Student: Which part of the target does this binder cover? The target is a glutaredoxin domain-containing protein from Chloroflexota, and the binder is a 78-residue minibinder.
Target sequence: MEYSKTITVYGADWCSDCKRSKRVLDSRHIEYVWIDIDNNASALETVKSLNQGKRVLPTIVFPDGDVLVEPTDSELSSKL
Starting binder sequence: SREEILNYIKDLIKNFKESLDKMEKDPELAKIIAAYEVRKGKKVLKIAKKQGDKKIIKLAKKLIKAVKKVLKEILANQ

The two are predicted to dock like this:
């Protein structure tokens, strides 16, 4: 059994910061779930509820409940 | 660094161009994409002005203008 944190990344293909965060996770071989908010009202509503009503991407949710919003590569890396 | 900011603004421009079809088909998504692109373009513009980088200033201004124009056209056709 593989034991790792299940990180969830809410983003979109048009979001440059989302692509950068995804590359950080990929380069570190971190498992994560990618949730595309395009045509996904439920996912977008979840992002808004995590961000005080704001639709800000990427929104990255960690298994312990921590949330990073638009992190720099350094901020994201420090959580890994 | 200047190279990182240049690559970032180029990526913003590329993503905007690739999103045009989605924006035309979904005006609500167009508002979201445009808000993102304008906000990030303005952030790049602020950095580029502090650095005196004329090339990056031009790219950021061009992106912001294009995004606003496209959104305006999409909303006018709703």
């Amino acid at each position: 059994m593989e034991y790792s944190k299940t990180i969830t990344v809410y983003g979109a293909d048009w979001c440059s910061d989302c692509k950068r965060s995804k590359r950080v996770l990929d380069s570190r071989h971190i498992e994560y779930v990618w949730i595309d908010i395009d045509n996904n009202a439920s996912a977008l509503e979840t992002v808004k509820s995590l961000n005080q009503g704001k639709r800000v991407l990427p929104t990255i949710v960690f298994p312990d409940g921590d949330v990073l919003v638009e992190p720099t590569d350094s901020e994201l890396s420090s959580k890994l | 660094s200047r190279e990182e900011i240049l690559n970032y603004i180029k990526d913003l421009i590329k993503n905007f161009k690739e999103s045009l079809d989605k924006m035309e088909k979904d005006p609500e998504l167009a508002k979201i994409i445009a808000a993102y692109e304008v906000r990030k373009g303005k952030k790049v513009l602020k950095i580029a002005k502090k650095q005196g980088d004329k090339k990056i200033i031009k790219l950021a201004k061009k992106l912001i203008k294009a995004v606003k124009k496209v959104l305006k056209e999409i909303l006018a056709n709703q």

Tutor: It covers a patch around the target's Trp14, Cys15, Ser16 and Asp17, next to the cysteine pair typical of glutaredoxins. Trp14 and Leu57 offer greasy surface, with Arg55 nearby. Lys19, Arg20 and Arg23 add positive charge, while Asp17, Asp38 and Glu70 add negative charge. The binder meets this patch with its first two helices. Everything here, structures and binding changes alike, is a computed prediction that no experiment has confirmed.

Student: The first round makes three substitutions on helix 2: glutamate 28 to aspartate, tyrosine 36 to phenylalanine and arginine 39 to lysine. How do they fare?

Tutor: Together they are predicted to be strongly damaging, so the starting design remains the baseline. There, the binder's Tyr36 lies against the target's Trp14 and Cys15 and hydrogen-bonds to Asp17 and to the backbone of Ser16 and Asp17. The binder's Arg39 forms a salt bridge with the target's Glu70, while Glu28 has no steady contact. The model cannot place the variant reliably, so its new contacts are unknown. Phenylalanine lacks tyrosine's hydroxyl, which may matter, but the three changes are not separated.

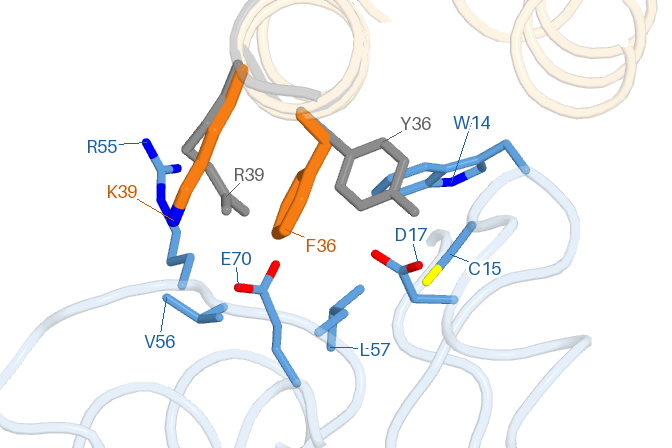
Close-up of tyrosine 36 to phenylalanine and arginine 39 to lysine, old side chains gray, new ones orange and target residues blue, including Trp14, Asp17 and Glu70. Dashes in these pictures mark polar contacts in a single prediction; the text counts only contacts that most of the models share.

Student: Next comes a single substitution on helix 1, aspartate 11 to arginine. What does reversing that charge do?

Tutor: The predicted effect is negative, and the baseline is unchanged. The binder's Asp11 hydrogen-bonds to the target's Ser16, and no dependable pose shows what the arginine does instead. A likely reason is charge: this side of the target already carries Lys19, Arg20 and Arg23, which would repel another positive group.

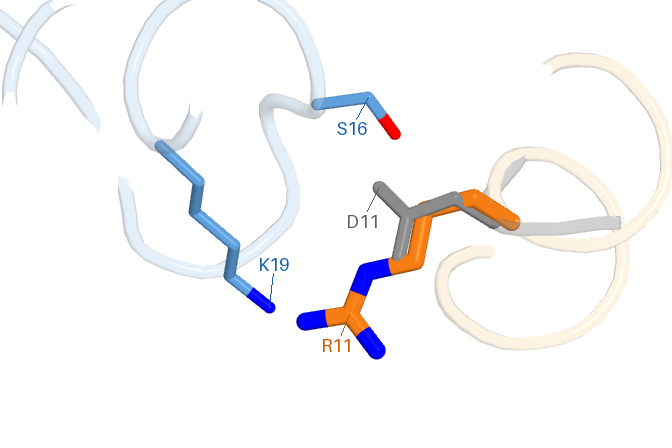
Close-up of aspartate 11 to arginine, with the target's Ser16 and Lys19.

Student: The following round changes leucine 29 to glutamine, at the start of helix 2. Does a polar side chain suit that spot?

Tutor: By the model, this variant is much more likely to bind, and it becomes the baseline. Leu29 rested against the target's Asp38; Gln29 hydrogen-bonds to it, something leucine's side chain cannot do. That may be part of the gain. Contacts elsewhere move too: the binder's Asp11 gives up Ser16 for salt bridges with the target's Arg20 and Arg23, and the binder's Asn15 now sits against Ser16 rather than Trp14.

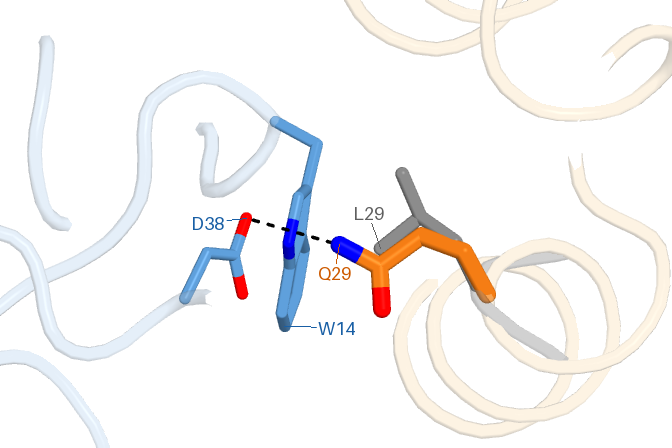
Close-up of leucine 29 to glutamine, with the target's Trp14 and Asp38.

Student: Now three substitutions arrive at once: asparagine 7 to glycine and tyrosine 8 to proline on helix 1, and lysine 40 to isoleucine on helix 2. What happens?

Tutor: The set is predicted to be severely damaging and is dropped. In the baseline, the binder's Asn7 only grazes the target's Arg20. Tyr8 hydrogen-bonds to Asp17 and lies against both Asp17 and Arg20, and Lys40 bridges Asp17 and Glu70. The variant has no trustworthy pose. Proline and glycine both tend to disrupt helices, so helix 1 itself may suffer, though the round cannot assign blame.

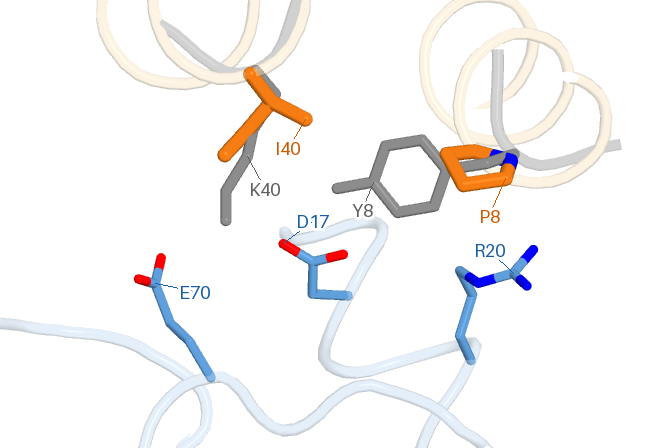
Close-up of tyrosine 8 to proline and lysine 40 to isoleucine, with the target's Asp17, Arg20 and Glu70.

Student: Position 29 returns, with glutamine 29 going to asparagine. It's the same chemical group on a shorter side chain, isn't it?

Tutor: It is, yet the model rates this variant far less likely to bind, and Gln29 stays. The hydrogen bond from Gln29 to the target's Asp38 is the contact at stake, and the prediction settles on no clear placement for Asn29. Perhaps the shorter side chain cannot reach Asp38 as well.

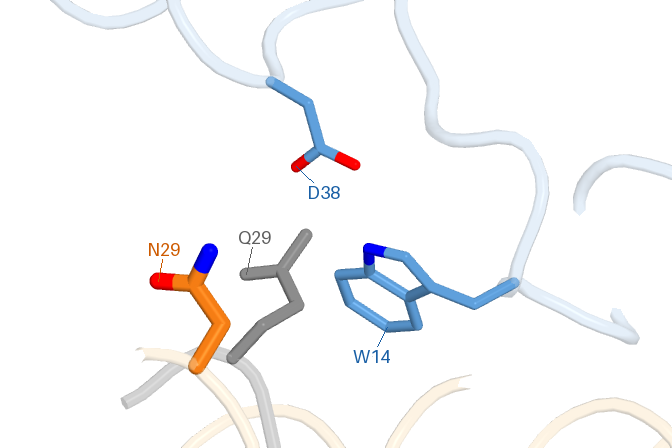
Close-up of glutamine 29 to asparagine, with the target's Trp14 and Asp38.

Student: The next round combines asparagine 7 to aspartate, glutamine 29 to leucine and valine 70 to alanine, the last on helix 3. Where does that leave the design?

Tutor: The combination is predicted to be advantageous, and all three substitutions are carried forward. The binder's Asp7 now forms a salt bridge with the target's Arg20, which Asn7 hardly met. Leu29 gives up the hydrogen bond to Asp38 and sits against Trp14 instead. Residue 70 has no steady target contact before or after. The new pairing of opposite charges is a plausible contributor, but no single change can claim the gain.

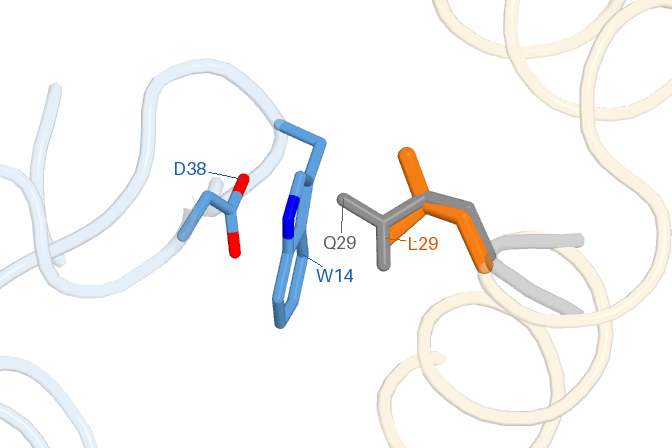
Close-up of glutamine 29 to leucine, with the target's Trp14 and Asp38.

Student: What about isoleucine 9 to leucine, on helix 1?

Tutor: It is predicted to be tolerated, with essentially no change, so the baseline keeps Ile9. Neither side chain has a steady contact with the target. Swapping one greasy residue for another of the same size, away from the interface, would be expected to matter little.

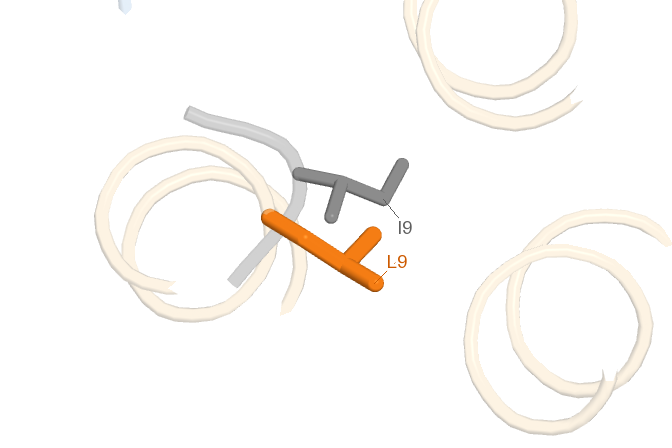
Close-up of isoleucine 9 to leucine, with no target residue close enough to be drawn.

Student: Then tyrosine 8 to arginine is tried alone. Could a positive charge work beside the target's Asp17?

Tutor: The predicted effect is strongly negative, and Tyr8 is retained. The hydrogen bond to Asp17 disappears, and Arg8 merely brushes the target's Arg20. The binder's Tyr36 also loses its hydrogen bond to the Asp17 side chain. Like charges on Arg8 and Arg20 may be part of the problem.

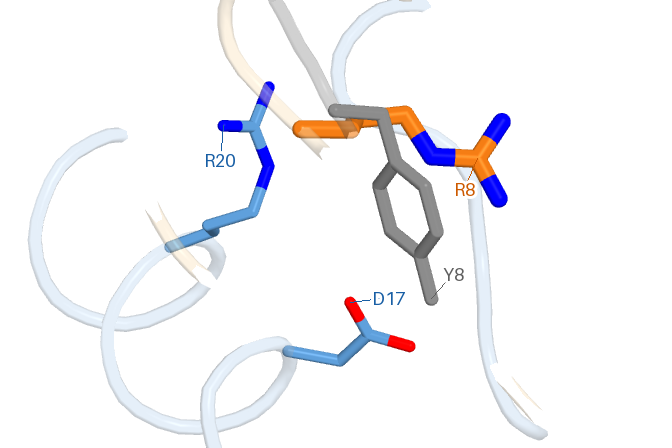
Close-up of tyrosine 8 to arginine, with the target's Asp17 and Arg20.

Student: The same substitution, tyrosine 8 to arginine, now comes with lysine 40 to glutamine. Does the partner change the picture?

Tutor: No, the pair is again predicted to be highly damaging, and neither change is kept. This time Arg8 does form a salt bridge with the target's Asp17, but Tyr8's contact with Arg20 is gone. Gln40 hydrogen-bonds to Glu70, whereas Lys40 bridged both Asp17 and Glu70. The binder's Lys43 picks up a salt bridge with Glu70, and its Glu4 comes near the like-charged Asp73. So a salt bridge to Asp17 does not, by itself, replace what tyrosine provides.

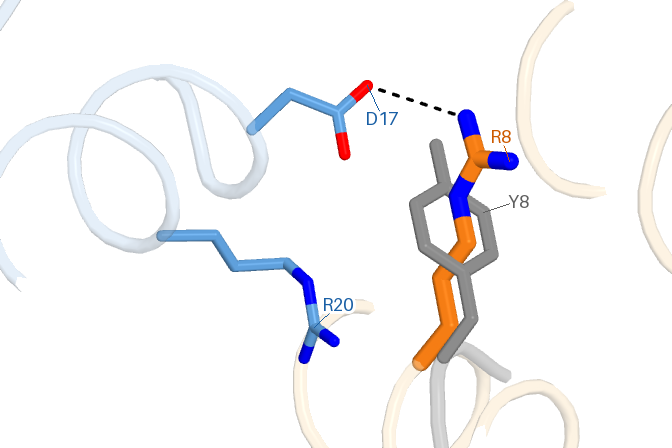
Close-up of tyrosine 8 to arginine from the paired variant, with the target's Asp17 and Arg20.

Student: Tyrosine 8 to histidine keeps an aromatic ring. How does that one do?

Tutor: It too is much less likely to bind, by the model, and is not adopted. His8 hydrogen-bonds to the target's Arg20 and rests against it, but no longer touches Asp17. Across the readable poses at this position, only tyrosine engages Asp17 and Arg20 together, which may be why it holds its place.

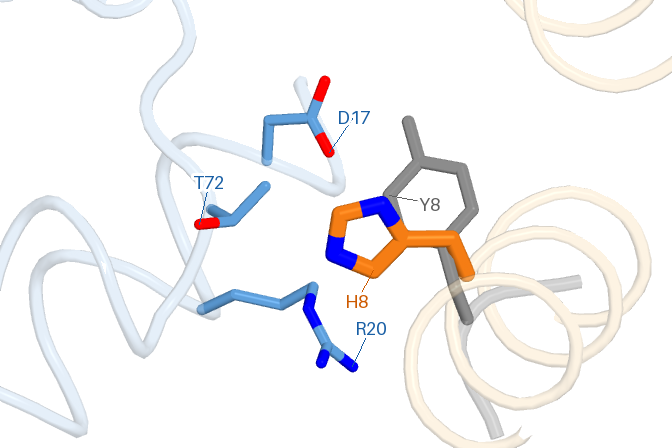
Close-up of tyrosine 8 to histidine, with the target's Asp17, Arg20 and Thr72.

Student: Another three-part round follows: asparagine 15 to aspartate on helix 1, with isoleucine 32 to leucine and tyrosine 36 to valine on helix 2. What is the prediction?

Tutor: A large loss, so the baseline stands. The whole pose shifts. The binder's Asp15 gathers contacts around the target's Cys15 and Ser16 but loses Lys19. Leu32 still covers Trp14 and Arg55, and adds Ile37. Val36 touches Trp14 and Leu57 but drops every hydrogen bond Tyr36 made, since its side chain cannot form any. Salt bridges from the binder's Asp7, Asp11 and Glu18 to the target's Arg20, Arg23 and Lys19 vanish as well. With so much moving, no one substitution can be singled out.

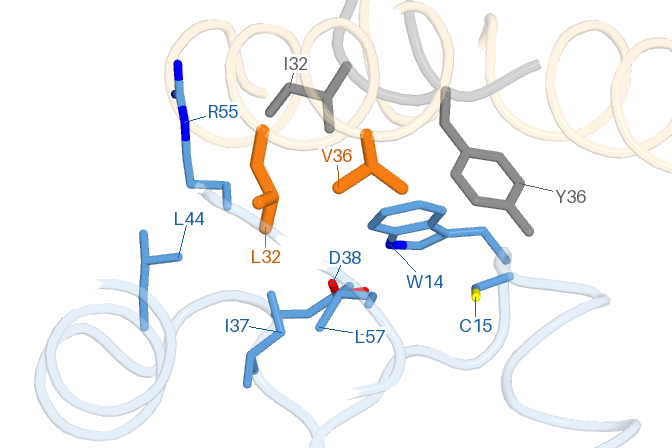
Close-up of tyrosine 36 to valine and isoleucine 32 to leucine, with target residues including Trp14, Cys15, Arg55 and Leu57.

Student: Next, aspartate 7 to asparagine and lysine 14 to arginine, both on helix 1. Does Asp7 need its charge?

Tutor: The prediction hints that it does: the pair is strongly damaging, and Asp7 and Lys14 both stay. Asp7's salt bridge with the target's Arg20 is lost, and neutral Asn7 finds no steady contact. Residue 14 has none in either version. The missing charge pair is the likelier cause, though the two changes were not tried separately.

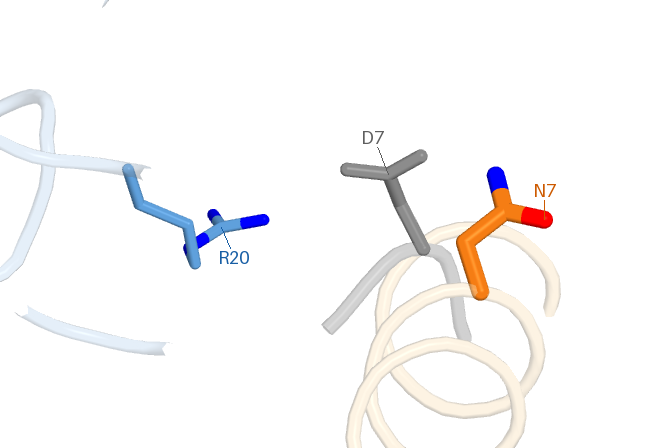
Close-up of aspartate 7 to asparagine, with the target's Arg20.

Student: This round has aspartate 21 to glutamate on helix 1 and glutamate 37 to tyrosine on helix 2. Neither position touches the target beforehand, so can they matter?

Tutor: They can: the predicted effect is positive, and both enter the baseline. Tyr37 hydrogen-bonds to the backbone of the target's Trp14 and lies against Ser16. The binder's Asn15 switches its hydrogen bond from the Trp14 backbone to Ser16. Glu21 still makes no steady contact. Tyrosine's larger surface and hydroxyl may explain the gain, although the two substitutions came together.

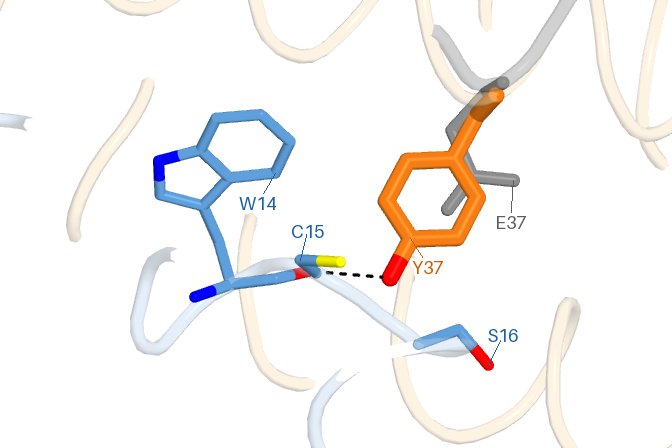
Close-up of glutamate 37 to tyrosine, with the target's Trp14, Cys15 and Ser16.

Student: And tyrosine 8 to alanine, leucine 12 to threonine and arginine 39 to tyrosine together?

Tutor: These are predicted to be very damaging, and none is carried forward. At stake are Tyr8's contacts with the target's Asp17 and Arg20, Leu12's light touch on Ser16 and Arg39's salt bridge with Glu70. The variant's placement is too uncertain to read. Alanine is too small to replace tyrosine's ring, and tyrosine lacks arginine's charge, but their shares cannot be separated.

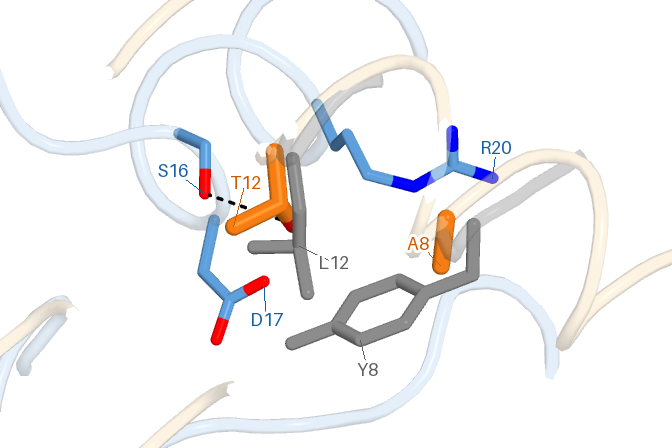
Close-up of tyrosine 8 to alanine and leucine 12 to threonine, with the target's Ser16, Asp17 and Arg20.

Student: Helix 2 then takes isoleucine 33 to serine, arginine 39 to lysine and lysine 40 to tyrosine. What comes of that?

Tutor: The variant is far less likely to bind, by the model, and the baseline holds. Ile33 sits against the target's Trp14, Arg39 pairs with Glu70, and Lys40 pairs with Asp17 and Glu70. No confident arrangement replaces them. Serine is small and polar, a poor match for Trp14, and tyrosine 40 gives up a positive charge facing two acids. Either could contribute.

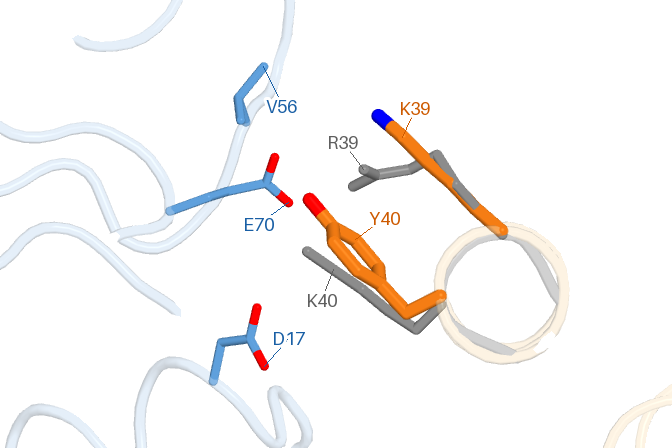
Close-up of lysine 40 to tyrosine and arginine 39 to lysine, with the target's Asp17, Val56 and Glu70.

Student: What if tyrosine 36 becomes leucine and lysine 40 becomes asparagine?

Tutor: That pair is predicted to be severely damaging, and the baseline survives it. Tyr36 covers the target's Trp14 and Cys15 and hydrogen-bonds to the backbone of Ser16 and Asp17; Lys40 bridges Asp17 and Glu70. Leucine's side chain cannot hydrogen-bond and asparagine carries no charge, which fits the loss, but the variant's own contacts cannot be read.

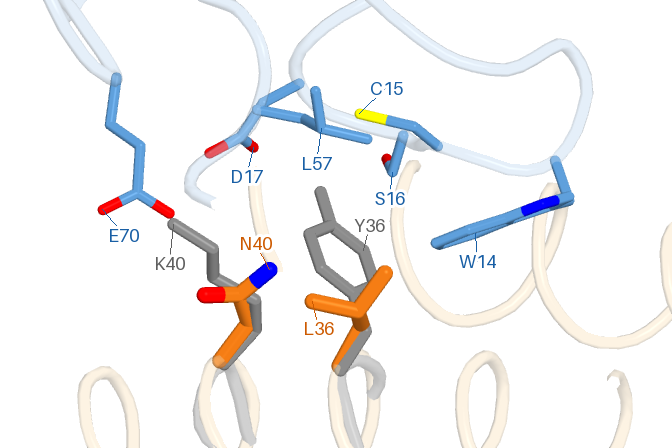
Close-up of tyrosine 36 to leucine and lysine 40 to asparagine, with target residues including Trp14, Ser16, Asp17 and Glu70.

Student: So which design ends up on top?

Tutor: The one carrying aspartate 7, glutamate 21, tyrosine 37 and alanine 70, with leucine back at 29. It is predicted to be a much better binder than the start.
Final binder sequence: SREEILDYIKDLIKNFKESLEKMEKDPELAKIIAAYYVRKGKKVLKIAKKQGDKKIIKLAKKLIKAVKKALKEILANQ

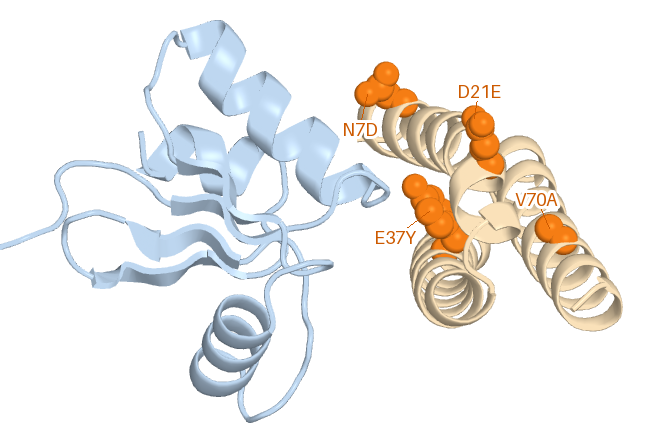
The whole final complex, target pale blue and binder pale orange, with side chains that differ from the start as orange spheres.

Student: What does this target want from a binder, then?

Tutor: The predictions favor tyrosine at binder position 8, the best-tested point: arginine and histidine each fail there alone. They also favor tyrosine at 36, though its replacements always came with other changes. Tyrosine at 37 looks helpful, with the same caution. Greasy residues at 32 and 33 suit the target's Trp14.

Charge should mirror the target. Acids at 7 and 11 face Arg20 and Arg23; arginine at 11 is unfavorable even alone, while the case for aspartate at 7 rests on combined rounds. Arginine at 39 and lysine at 40 face Glu70, with Asp17 also near 40, but neither was tested in isolation.

Position 29 is less settled: glutamine beats leucine in one background, leucine returns within a winning set, and asparagine fails. Position 9 accepts isoleucine or leucine. What the predictions advise against is positive charge at 8 or 11, and, more tentatively, losing the hydroxyl at 36 or the charges at 7, 39 and 40.